Changing an antibody interface against a PqqD family protein

The target was a PqqD family protein, or possibly one domain of it, from the Bacteroidota/Chlorobiota group. Its sequence was: MAAQYTPHPDVSFTSLDESESVLLHMKTKQYYSLNETGTFIWDAFQQGATVEDIAERLTEVYDIERDDALEYVAGFFEELSSEGLVQRVDGP

The binder was an antibody Fv, starting from these heavy and light chains: VH: QVQLQQSRAELARPGASVKMSCKASGYTSTFPTDQWVKQRPGQALEWIGYIVPELNIIKNNQKFKDKATLTADKSSSTAYMQLSSLTSDDSAVYYCARTGYLTDYWGQGTTLTVSS VL: DIVLTQSPAILSVTPGDSVSLSCRASQSVSDRLHWYQQRSHESPRLLITYASTLLSGIPSRFSGNGSGTDFTLNINSVETEDFGMYFCQQRYSSPFTFGGGTKLEIK

This is the structural model for those sequences.
């Protein structure tokens, strides 16, 4: 099972235009850009979708199989976690 | 709105390799996946694989793993397929398609003829 | 590999007839079943995605239904431009296999 995450309380989301957005850590002032795919993922995540739910949605928008979508989404959240932008729920 | 232009017909000898291209043009705001499909005359479509340049994902049909190599150049919006070790069984029309949610754009096909 | 069996292989009809084309999967593909039309000497065109969702620009006389293993493409009142080949494809599990096709021809 893929790890699960919650939004970091100090991170804000700002849409720059229809295809780009920014995550800002309000205490460190670090800035993380999201392209159209990252924005799509973050929007679903903000609404409470799990990694598995987001992967399922990605299979529809990209027409790819579930395993490829799941690997991508899991890696996306691992990267955000390493940047301090999300909190791992069932961590070590 | 998206148009896919595939490279011109190829005539090749057995044992050779060919590299076909599929260039997208026109407006797009979709999440593109580039699919490749083979169709021999009068036969059904065979799925070769897909490439998702934005996500750096490639999936090959196991049947074609030693036959077809998929690549892409994101900056030129062009997908490529190389076919190696050609035989007469590789003679077919090859289509690229750019697909995604409720989207369906197909190239015109590239005809490959492998002659003895 | 998931095998898709289409029937009938050939369907001869007069314009104005209504028809149903069958696609049966060897194992469940959920709703990940897509229908294509291929007219003579043309590239395939997607008609129905996710078993029942009609693509924009496709006439409403086309419809699809089914889930799991049994799927149907319906054409209400066939028009002359509808003659050609029809293929189903599953996009559930790699390889994304196609059915063998149904030829819709004028009687």
């Amino acid at each position: 099972m893929a790890a699960q995450y919650t939004p970091h309380p100090d991170v804000s989301f700002t849409s720059l235009d229809e295809s780009e957005s920014v995550l800002l850590h309000m205490k460190t002032k670090q800035y993380y850009s999201l392209n159209e795919t990252g924005t799509f993922i973050w929007d679903a995540f903000q609404q409470g979708a799990t990694v598995e739910d987001i992967a399922e949605r990605l299979t529809e928008v990209y027409d790819i199989e579930r395993d490829d979508a799941l690997e991508y989404v899991a890696g996306f959240f691992e990267e955000l976690s390493s940047e301090g932008l999300v909190q791992r729920v069932d961590g070590p | 709105q998206v148009q896919l232009q595939q490279s011109r017909a190829e005539l090749a000898r057995p044992g050779a390799s060919v590299k076909m291209s599929c260039k997208a043009s026109g407006y797009t705001s979709t999440f593109p996946t580039d699919q490749w499909v083979k169709q021999r005359p009068g036969q059904a479509l065979e799925w070769i694989g897909y490439i998702v340049p934005e996500l750096n994902i490639i999936k090959n049909n196991q049947k074609f793993k030693d036959k077809a190599t998929l690549t892409a150049d994101k900056s030129s919006s062009t997908a490529y397929m190389q076919l190696s070790s050609l035989t007469s069984d590789d003679s077919a029309v090859y289509y690229c398609a750019r697909t995604g949610y409720l989207t369906d754009y197909w190239g015109q096909g590239t005809t490959l003829t492998v002659s003895s | 590999d998931i095998v898709l069996t289409q029937s009938p292989a050939i369907l001869s009809v007069t314009p104005g007839d209504s028809v149903s084309l069958s696609c049966r999967a060897s194992q469940s593909v959920s709703d990940r079943l897509h229908w294509y039309q291929q007219r003579s000497h043309e590239s395939p065109r997607l008609l129905i995605t996710y078993a029942s969702t009609l693509l924009s620009g496709i006439p409403s006389r086309f419809s699809g239904n089914g889930s799991g293993t049994d799927f149907t493409l319906n054409i209400n009142s066939v028009e002359t431009e509808d003659f050609g080949m029809y293929f189903c494809q599953q996009r559930y599990s790699s390889p994304f296999t196609f059915g063998g096709g149904t030829k819709l021809e004028i009687k």

The target site was acidic, with helical residues including E36, T37, F40, E56, T59, E60, V61, Y62, D68 and Y72, and loop residues N35, D63, I64 and E65. Antibody residues are marked heavy or light and numbered sequentially along each chain; unmarked residues belong to the target. Nothing was measured experimentally, and all structures and binding effects were computed. Each mutant was compared with the template, the best design up to that point.

The first mutant combined heavy S29N with light R91Y + S94F + F96Y. Heavy S29 had no steady contact. In CDR-L3, light R91 formed a salt bridge with D63, light S94 made a backbone hydrogen bond to E65, and light F96 lay against I64 and E65. Predicted affinity decreased sharply, and the complex could not be modelled reliably. Removing the positive charge beside D63 was one plausible cause.

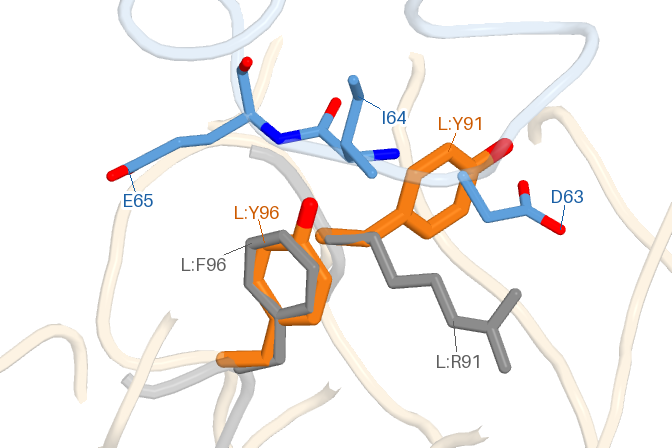
Light F96Y and R91Y near D63, I64 and E65, overlaid on the template's pose, with old side chains gray, new ones orange and target residues blue. Dashes in these pictures mark polar contacts in a single prediction; the discussion ignores those that don't recur across predictions.

Next came heavy F31Y with light R32V + Y50G + S94D. Heavy F31, in CDR-H1, contacted E36, T37, F40, V61 and Y62. Light R32 paired with E56 and hydrogen-bonded to T59, light Y50 rested on E60, and light S94 bonded to E65. Computed binding went far down, leaving no trustworthy structure. Losing a cation and adding an anion probably suited this acidic surface poorly.

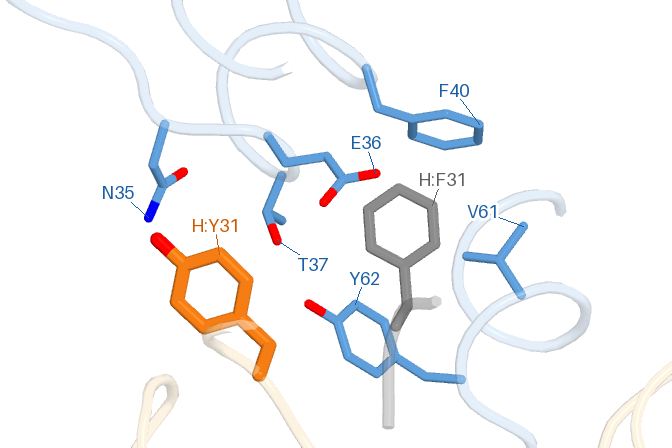
Heavy F31Y near E36, T37, F40, V61 and Y62, overlaid on the template's pose.

Heavy L55F changed only the CDR-H2 leucine that nestled against T37, Y62 and Y72. It was strongly disfavored by the calculation, and its placement was uncertain. Both residues are hydrophobic, so the patch apparently cared about shape, preferring a branched side chain to a flat ring.

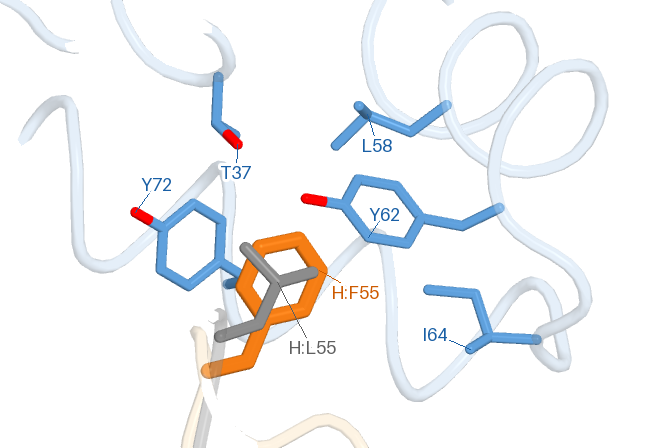
Heavy L55F with T37, L58, Y62, I64 and Y72.

Heavy V52L + I57H + K59R was tried with light Y50H. In CDR-H2, heavy V52 touched Y62, heavy I57 touched D68, and heavy K59 formed salt bridges with E65 and D68; light Y50 contacted E60. A large decrease in predicted affinity followed, with no dependable binding arrangement. Arginine preserved the charge, so altered shapes may have been responsible, though no single change could be blamed.

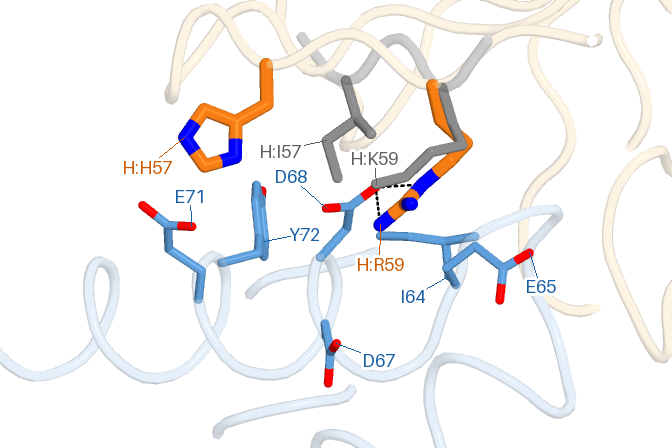
Heavy K59R and I57H with I64, E65, D67, D68, E71 and Y72.

Heavy Y50L + G100V altered two neighbors of the target loop. Heavy Y50, in CDR-H2, leaned on I64 and hydrogen-bonded to D68 and the E65 backbone, while the backbone of heavy G100, in CDR-H3, bonded to D63. Computed binding dropped steeply, and no credible complex emerged. Leucine lacks tyrosine's hydroxyl, and valine may have crowded a position that had held no side chain.

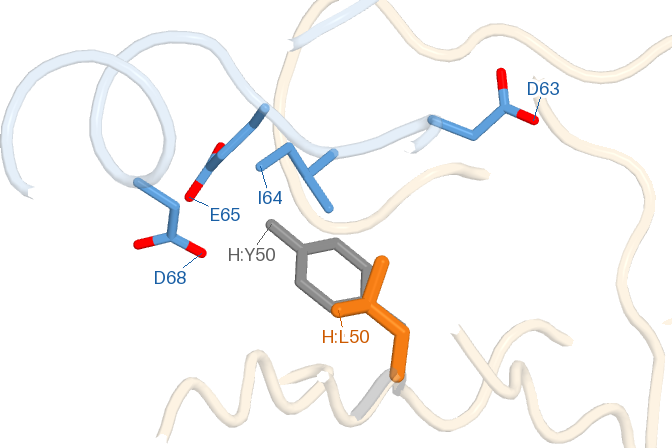
Heavy Y50L near D63, I64, E65 and D68, overlaid on the template's pose.

Another mutant joined heavy Y50G + L55V + G100N to light F96L. Heavy Y50 and light F96 both met I64 and E65, heavy L55 met T37, Y62 and Y72, and heavy G100 bonded to D63. The calculation strongly disfavored it and gave no reliable structure. Shrinking three large side chains probably left the interface poorly filled.

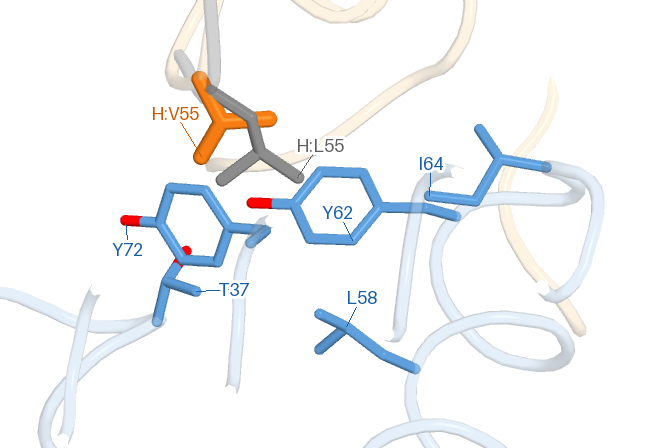
Heavy L55V near T37, L58, Y62, I64 and Y72, overlaid on the template's pose.

Heavy T99S with light R91K changed two partners of D63: the CDR-H3 threonine hydrogen-bonded to it, and the arginine formed a salt bridge. Predicted affinity increased, and this mutant became the template. Serine and lysine kept the same interactions, so the contacts did not explain the gain. Slimmer side chains may have fitted more easily, but their contributions were not separated.

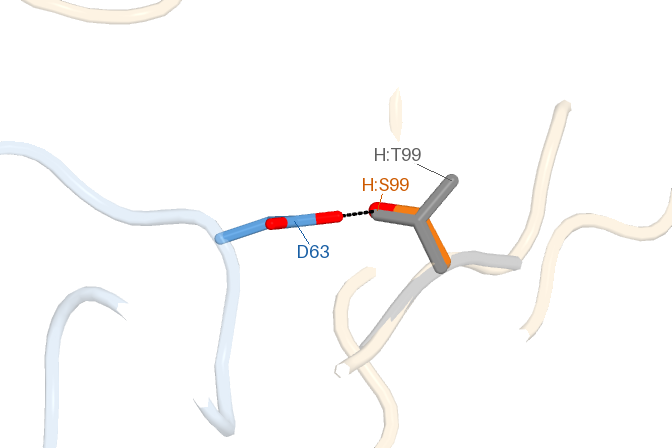
Heavy T99S beside D63.

On this template, heavy Y50F + Y101W was combined with light S93G + S94M. Heavy Y50 bonded to E65 and D68, and heavy Y101, in CDR-H3, lay on V61 with a hydrogen bond between their backbones. Light S93 grazed E65, and light S94 bonded to it. Computed binding went down greatly, and the pose was unresolved. The missing hydroxyl at heavy 50 and the extra bulk elsewhere were both possible causes.

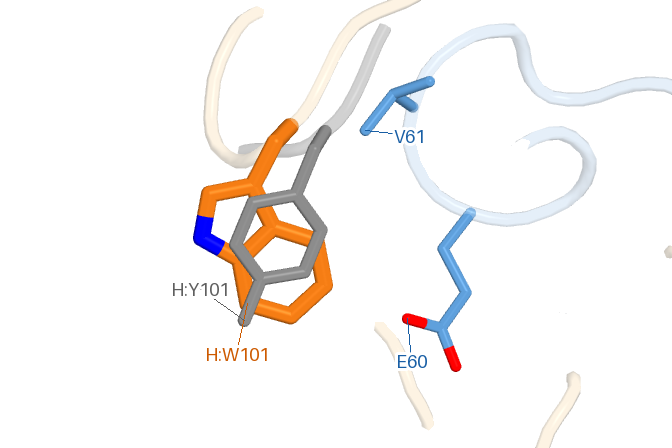
Heavy Y101W near E60 and V61, overlaid on the template's pose.

Heavy E54F + I57A + Y101W came with light F96M. Heavy E54, in CDR-H2, hydrogen-bonded to N35, heavy I57 touched D68, heavy Y101 held V61, and light F96 covered I64 and E65. Predicted affinity fell a long way, with no convincing model of the complex. Tryptophan at heavy 101 had now appeared in two losing mutants, suggestive of a poor fit but never tested alone.

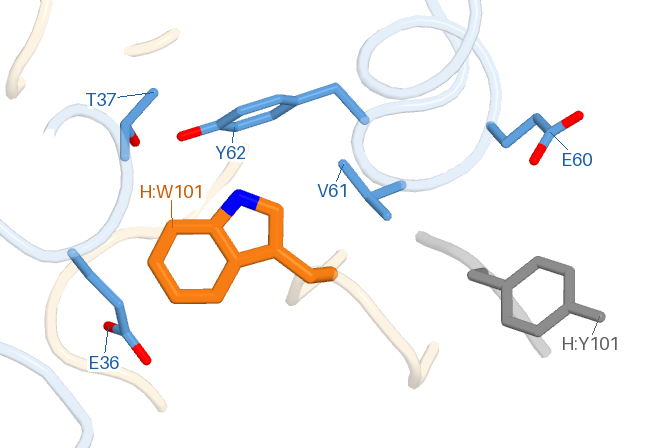
Heavy Y101W near E36, T37, E60, V61 and Y62, overlaid on the template's pose.

The next set was heavy P32S + Y50R + S99A with light S94I. Heavy P32 brushed Y62, heavy Y50 engaged I64, E65 and D68, heavy S99 bonded to D63, and light S94 to E65. This was heavily disfavored by the calculation, which could not place the antibody with confidence. Adding a cation near the acidic loop was not enough, perhaps because the hydroxyls facing D63 and D68 were gone.

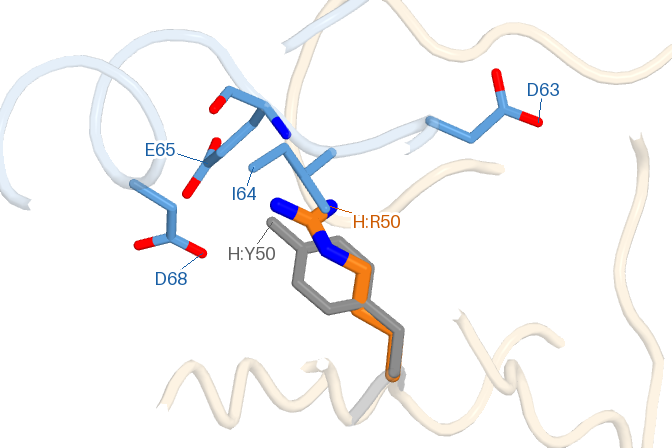
Heavy Y50R near D63, I64, E65 and D68, overlaid on the template's pose.

Heavy L55E replaced just the leucine against T37, Y62 and Y72. Computed binding went down sharply, and the arrangement remained doubtful. A carboxylate was probably costly to bury against aromatic rings on an already negative surface.

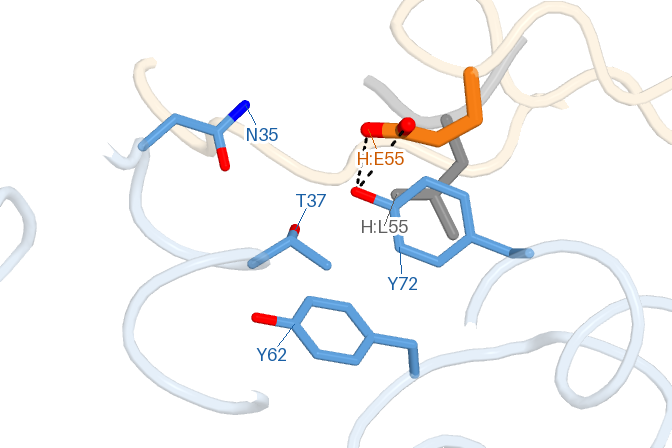
Heavy L55E with N35, T37, Y62 and Y72.

Heavy F31P + Y50S changed two aromatics, the first now touching E36, F40, V61 and Y62, the second I64, E65 and D68. Predicted affinity decreased greatly. Proline retained only Y62, and serine made no steady contact. Heavy T33 shifted its backbone partner from Y62 to D63, and heavy I57 moved from D68 to I64. Both replacements seemed too short to cover the vacated surface.

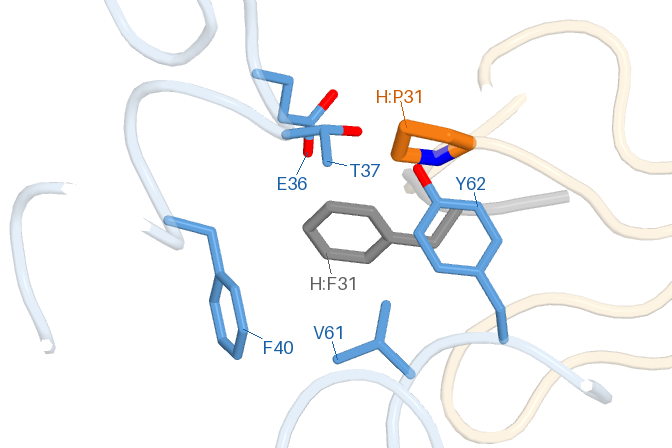
Heavy F31P with E36, T37, F40, V61 and Y62.

Heavy S99Q changed the serine that touched and hydrogen-bonded to D63. The calculation disfavored it. Glutamine only skimmed Y62 and D63, and heavy E54 lost its bond to N35. Although an amide can donate hydrogen bonds, this one was probably on too long a side chain to meet D63 well.

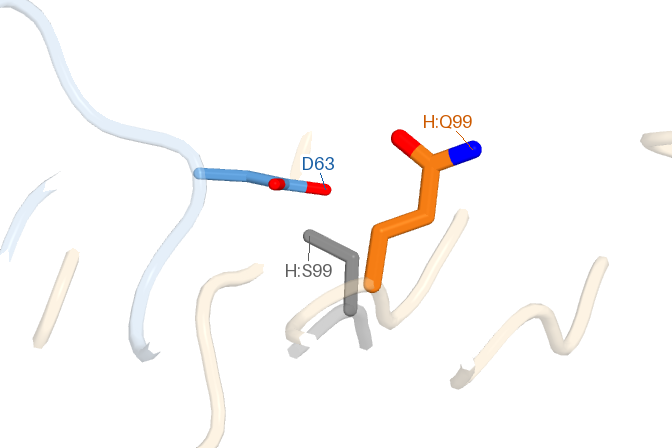
Heavy S99Q beside D63.

Heavy T30K + E54D + S99T with light K91R restored the original partners of D63 and altered two other residues: heavy T30, which bonded to E36, and heavy E54, which bonded to N35. Predicted affinity was essentially unchanged, and the template stayed. The new lysine formed a salt bridge with E36 and the arginine kept the one with D63, but aspartate lost the N35 bond and threonine hardly reached D63. Heavy G100 gained a bond to D63, and light Y50 one to the E60 backbone. Gains and losses may have cancelled.

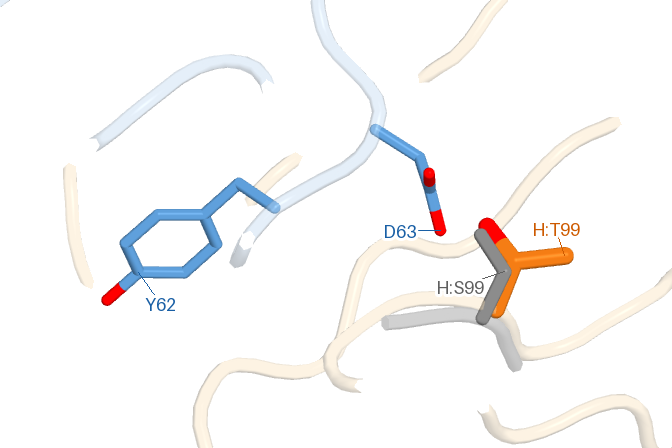
Heavy S99T with Y62 and D63.

Heavy P32Y replaced a CDR-H1 proline that made only glancing contact with Y62. Computed binding went up, and the change was carried into a new template. Tyrosine itself merely brushed V61 and Y62. Heavy T33 gained contact with I64 and heavy E54 with Y62, while heavy Y101 lost its backbone bond to V61 and heavy Q35 its bond to D63. The contacts gave no clear explanation; replacing proline may have let the loop settle differently.

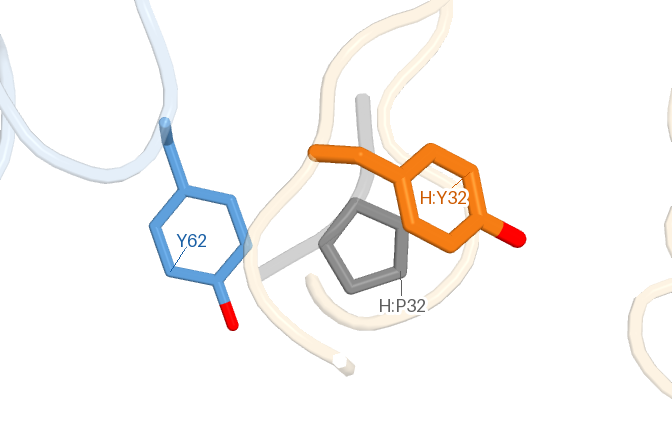
Heavy P32Y beside Y62.

Heavy F31L + L55W + Y101S was then paired with light R32A. Heavy F31 touched E36, T37, V61 and Y62, heavy L55 touched T37, Y62 and Y72, and heavy Y101 lay on E60 and V61. Light R32 held E56 and T59. Predicted affinity decreased steeply. Leucine kept only T37 and Y62, tryptophan spread to L58, I64 and A69 but left Y62, and serine regained the backbone bond to V61. Alanine had no steady partner. The lost salt bridge and reduced coverage of Y62 may have outweighed the new contacts.

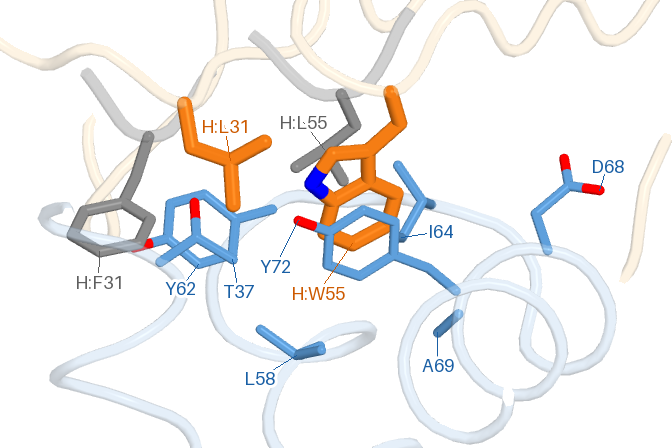
Heavy L55W and F31L with T37, L58, Y62, I64, D68, A69 and Y72.

Heavy F31Q + E54Q + Y101N with light D31N introduced four amides. Heavy F31 contacted E36, T37, V61 and Y62, heavy E54 rested on Y62, heavy Y101 on E60 and V61, and light D31 had no steady contact. The calculation favored this mutant, which became the template. Heavy Q31 kept the same neighbors and hydrogen-bonded to T37, heavy N101 restored the backbone bond to V61, and light Y50 gained a bond to D63. Heavy Q54 touched the target only lightly, and light N31 stayed clear. Removing two negative charges may also have eased repulsion, but no change was isolated.

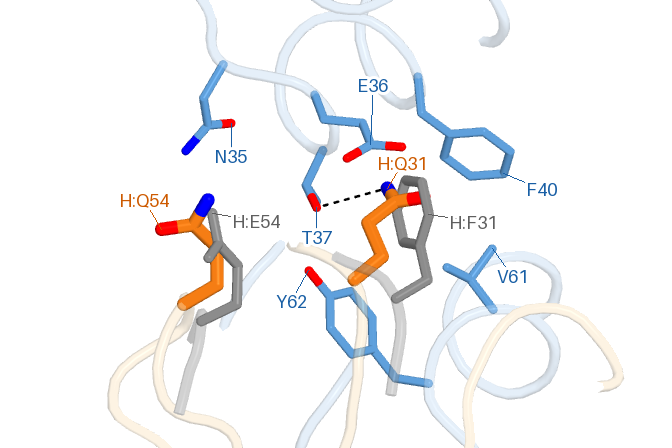
Heavy F31Q and E54Q with N35, E36, T37, F40, V61 and Y62.

Heavy S29Y + T33I changed a serine that grazed E36 and a threonine that hydrogen-bonded to the Y62 backbone. Computed binding went far down. Tyrosine found no steady partner, and isoleucine lay against Y62 and D63 without that bond. Heavy Q31 also lost V61, and light R32 lost a salt bridge with E60. The missing threonine hydroxyl was the likelier cause, though unproven.

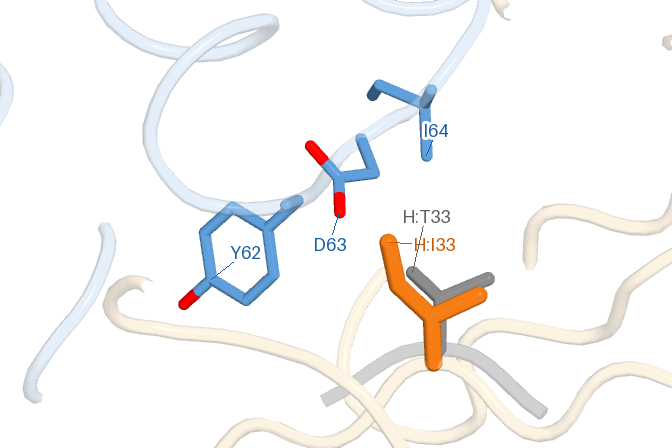
Heavy T33I with Y62, D63 and I64.

The best design overall carried heavy F31Q + P32Y + E54Q + T99S + Y101N and light D31N + R91K. Its predicted affinity was far above that of the start, and its interface was modelled with confidence. Its sequences were: VH: QVQLQQSRAELARPGASVKMSCKASGYTSTQYTDQWVKQRPGQALEWIGYIVPQLNIIKNNQKFKDKATLTADKSSSTAYMQLSSLTSDDSAVYYCARSGNLTDYWGQGTTLTVSS VL: DIVLTQSPAILSVTPGDSVSLSCRASQSVSNRLHWYQQRSHESPRLLITYASTLLSGIPSRFSGNGSGTDFTLNINSVETEDFGMYFCQQKYSSPFTFGGGTKLEIK

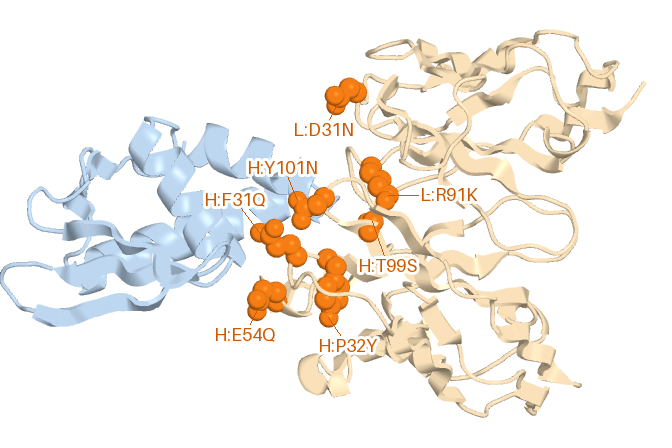
The final complex, with the target pale blue, the binder pale orange and side chains differing from the start as orange spheres.

The predictions favored meeting this target's acids with cations and well-placed hydrogen bond donors. Light R32 faced E56 and E60, light K91 faced D63, and heavy K59 faced E65 and D68. Short hydroxyl side chains served at heavy 99, for D63, and heavy 33, for the Y62 backbone. Heavy Y50 supplied both a ring for I64 and a hydroxyl for E65 and D68. Nonpolar contact came from heavy V52 and L55 around Y62 and from light F96 at I64. Tyrosine was favored over proline at heavy 32, and amides at heavy 31, 54 and 101 and light 31 were favored as a group.

The clearest changes to avoid, each disfavored alone, were phenylalanine or glutamate at heavy 55 and glutamine at heavy 99. Every mutant that replaced heavy Y50, light R32, light S94 or light F96 also lost much predicted affinity, so the calculations supported keeping them, although those changes always came with others.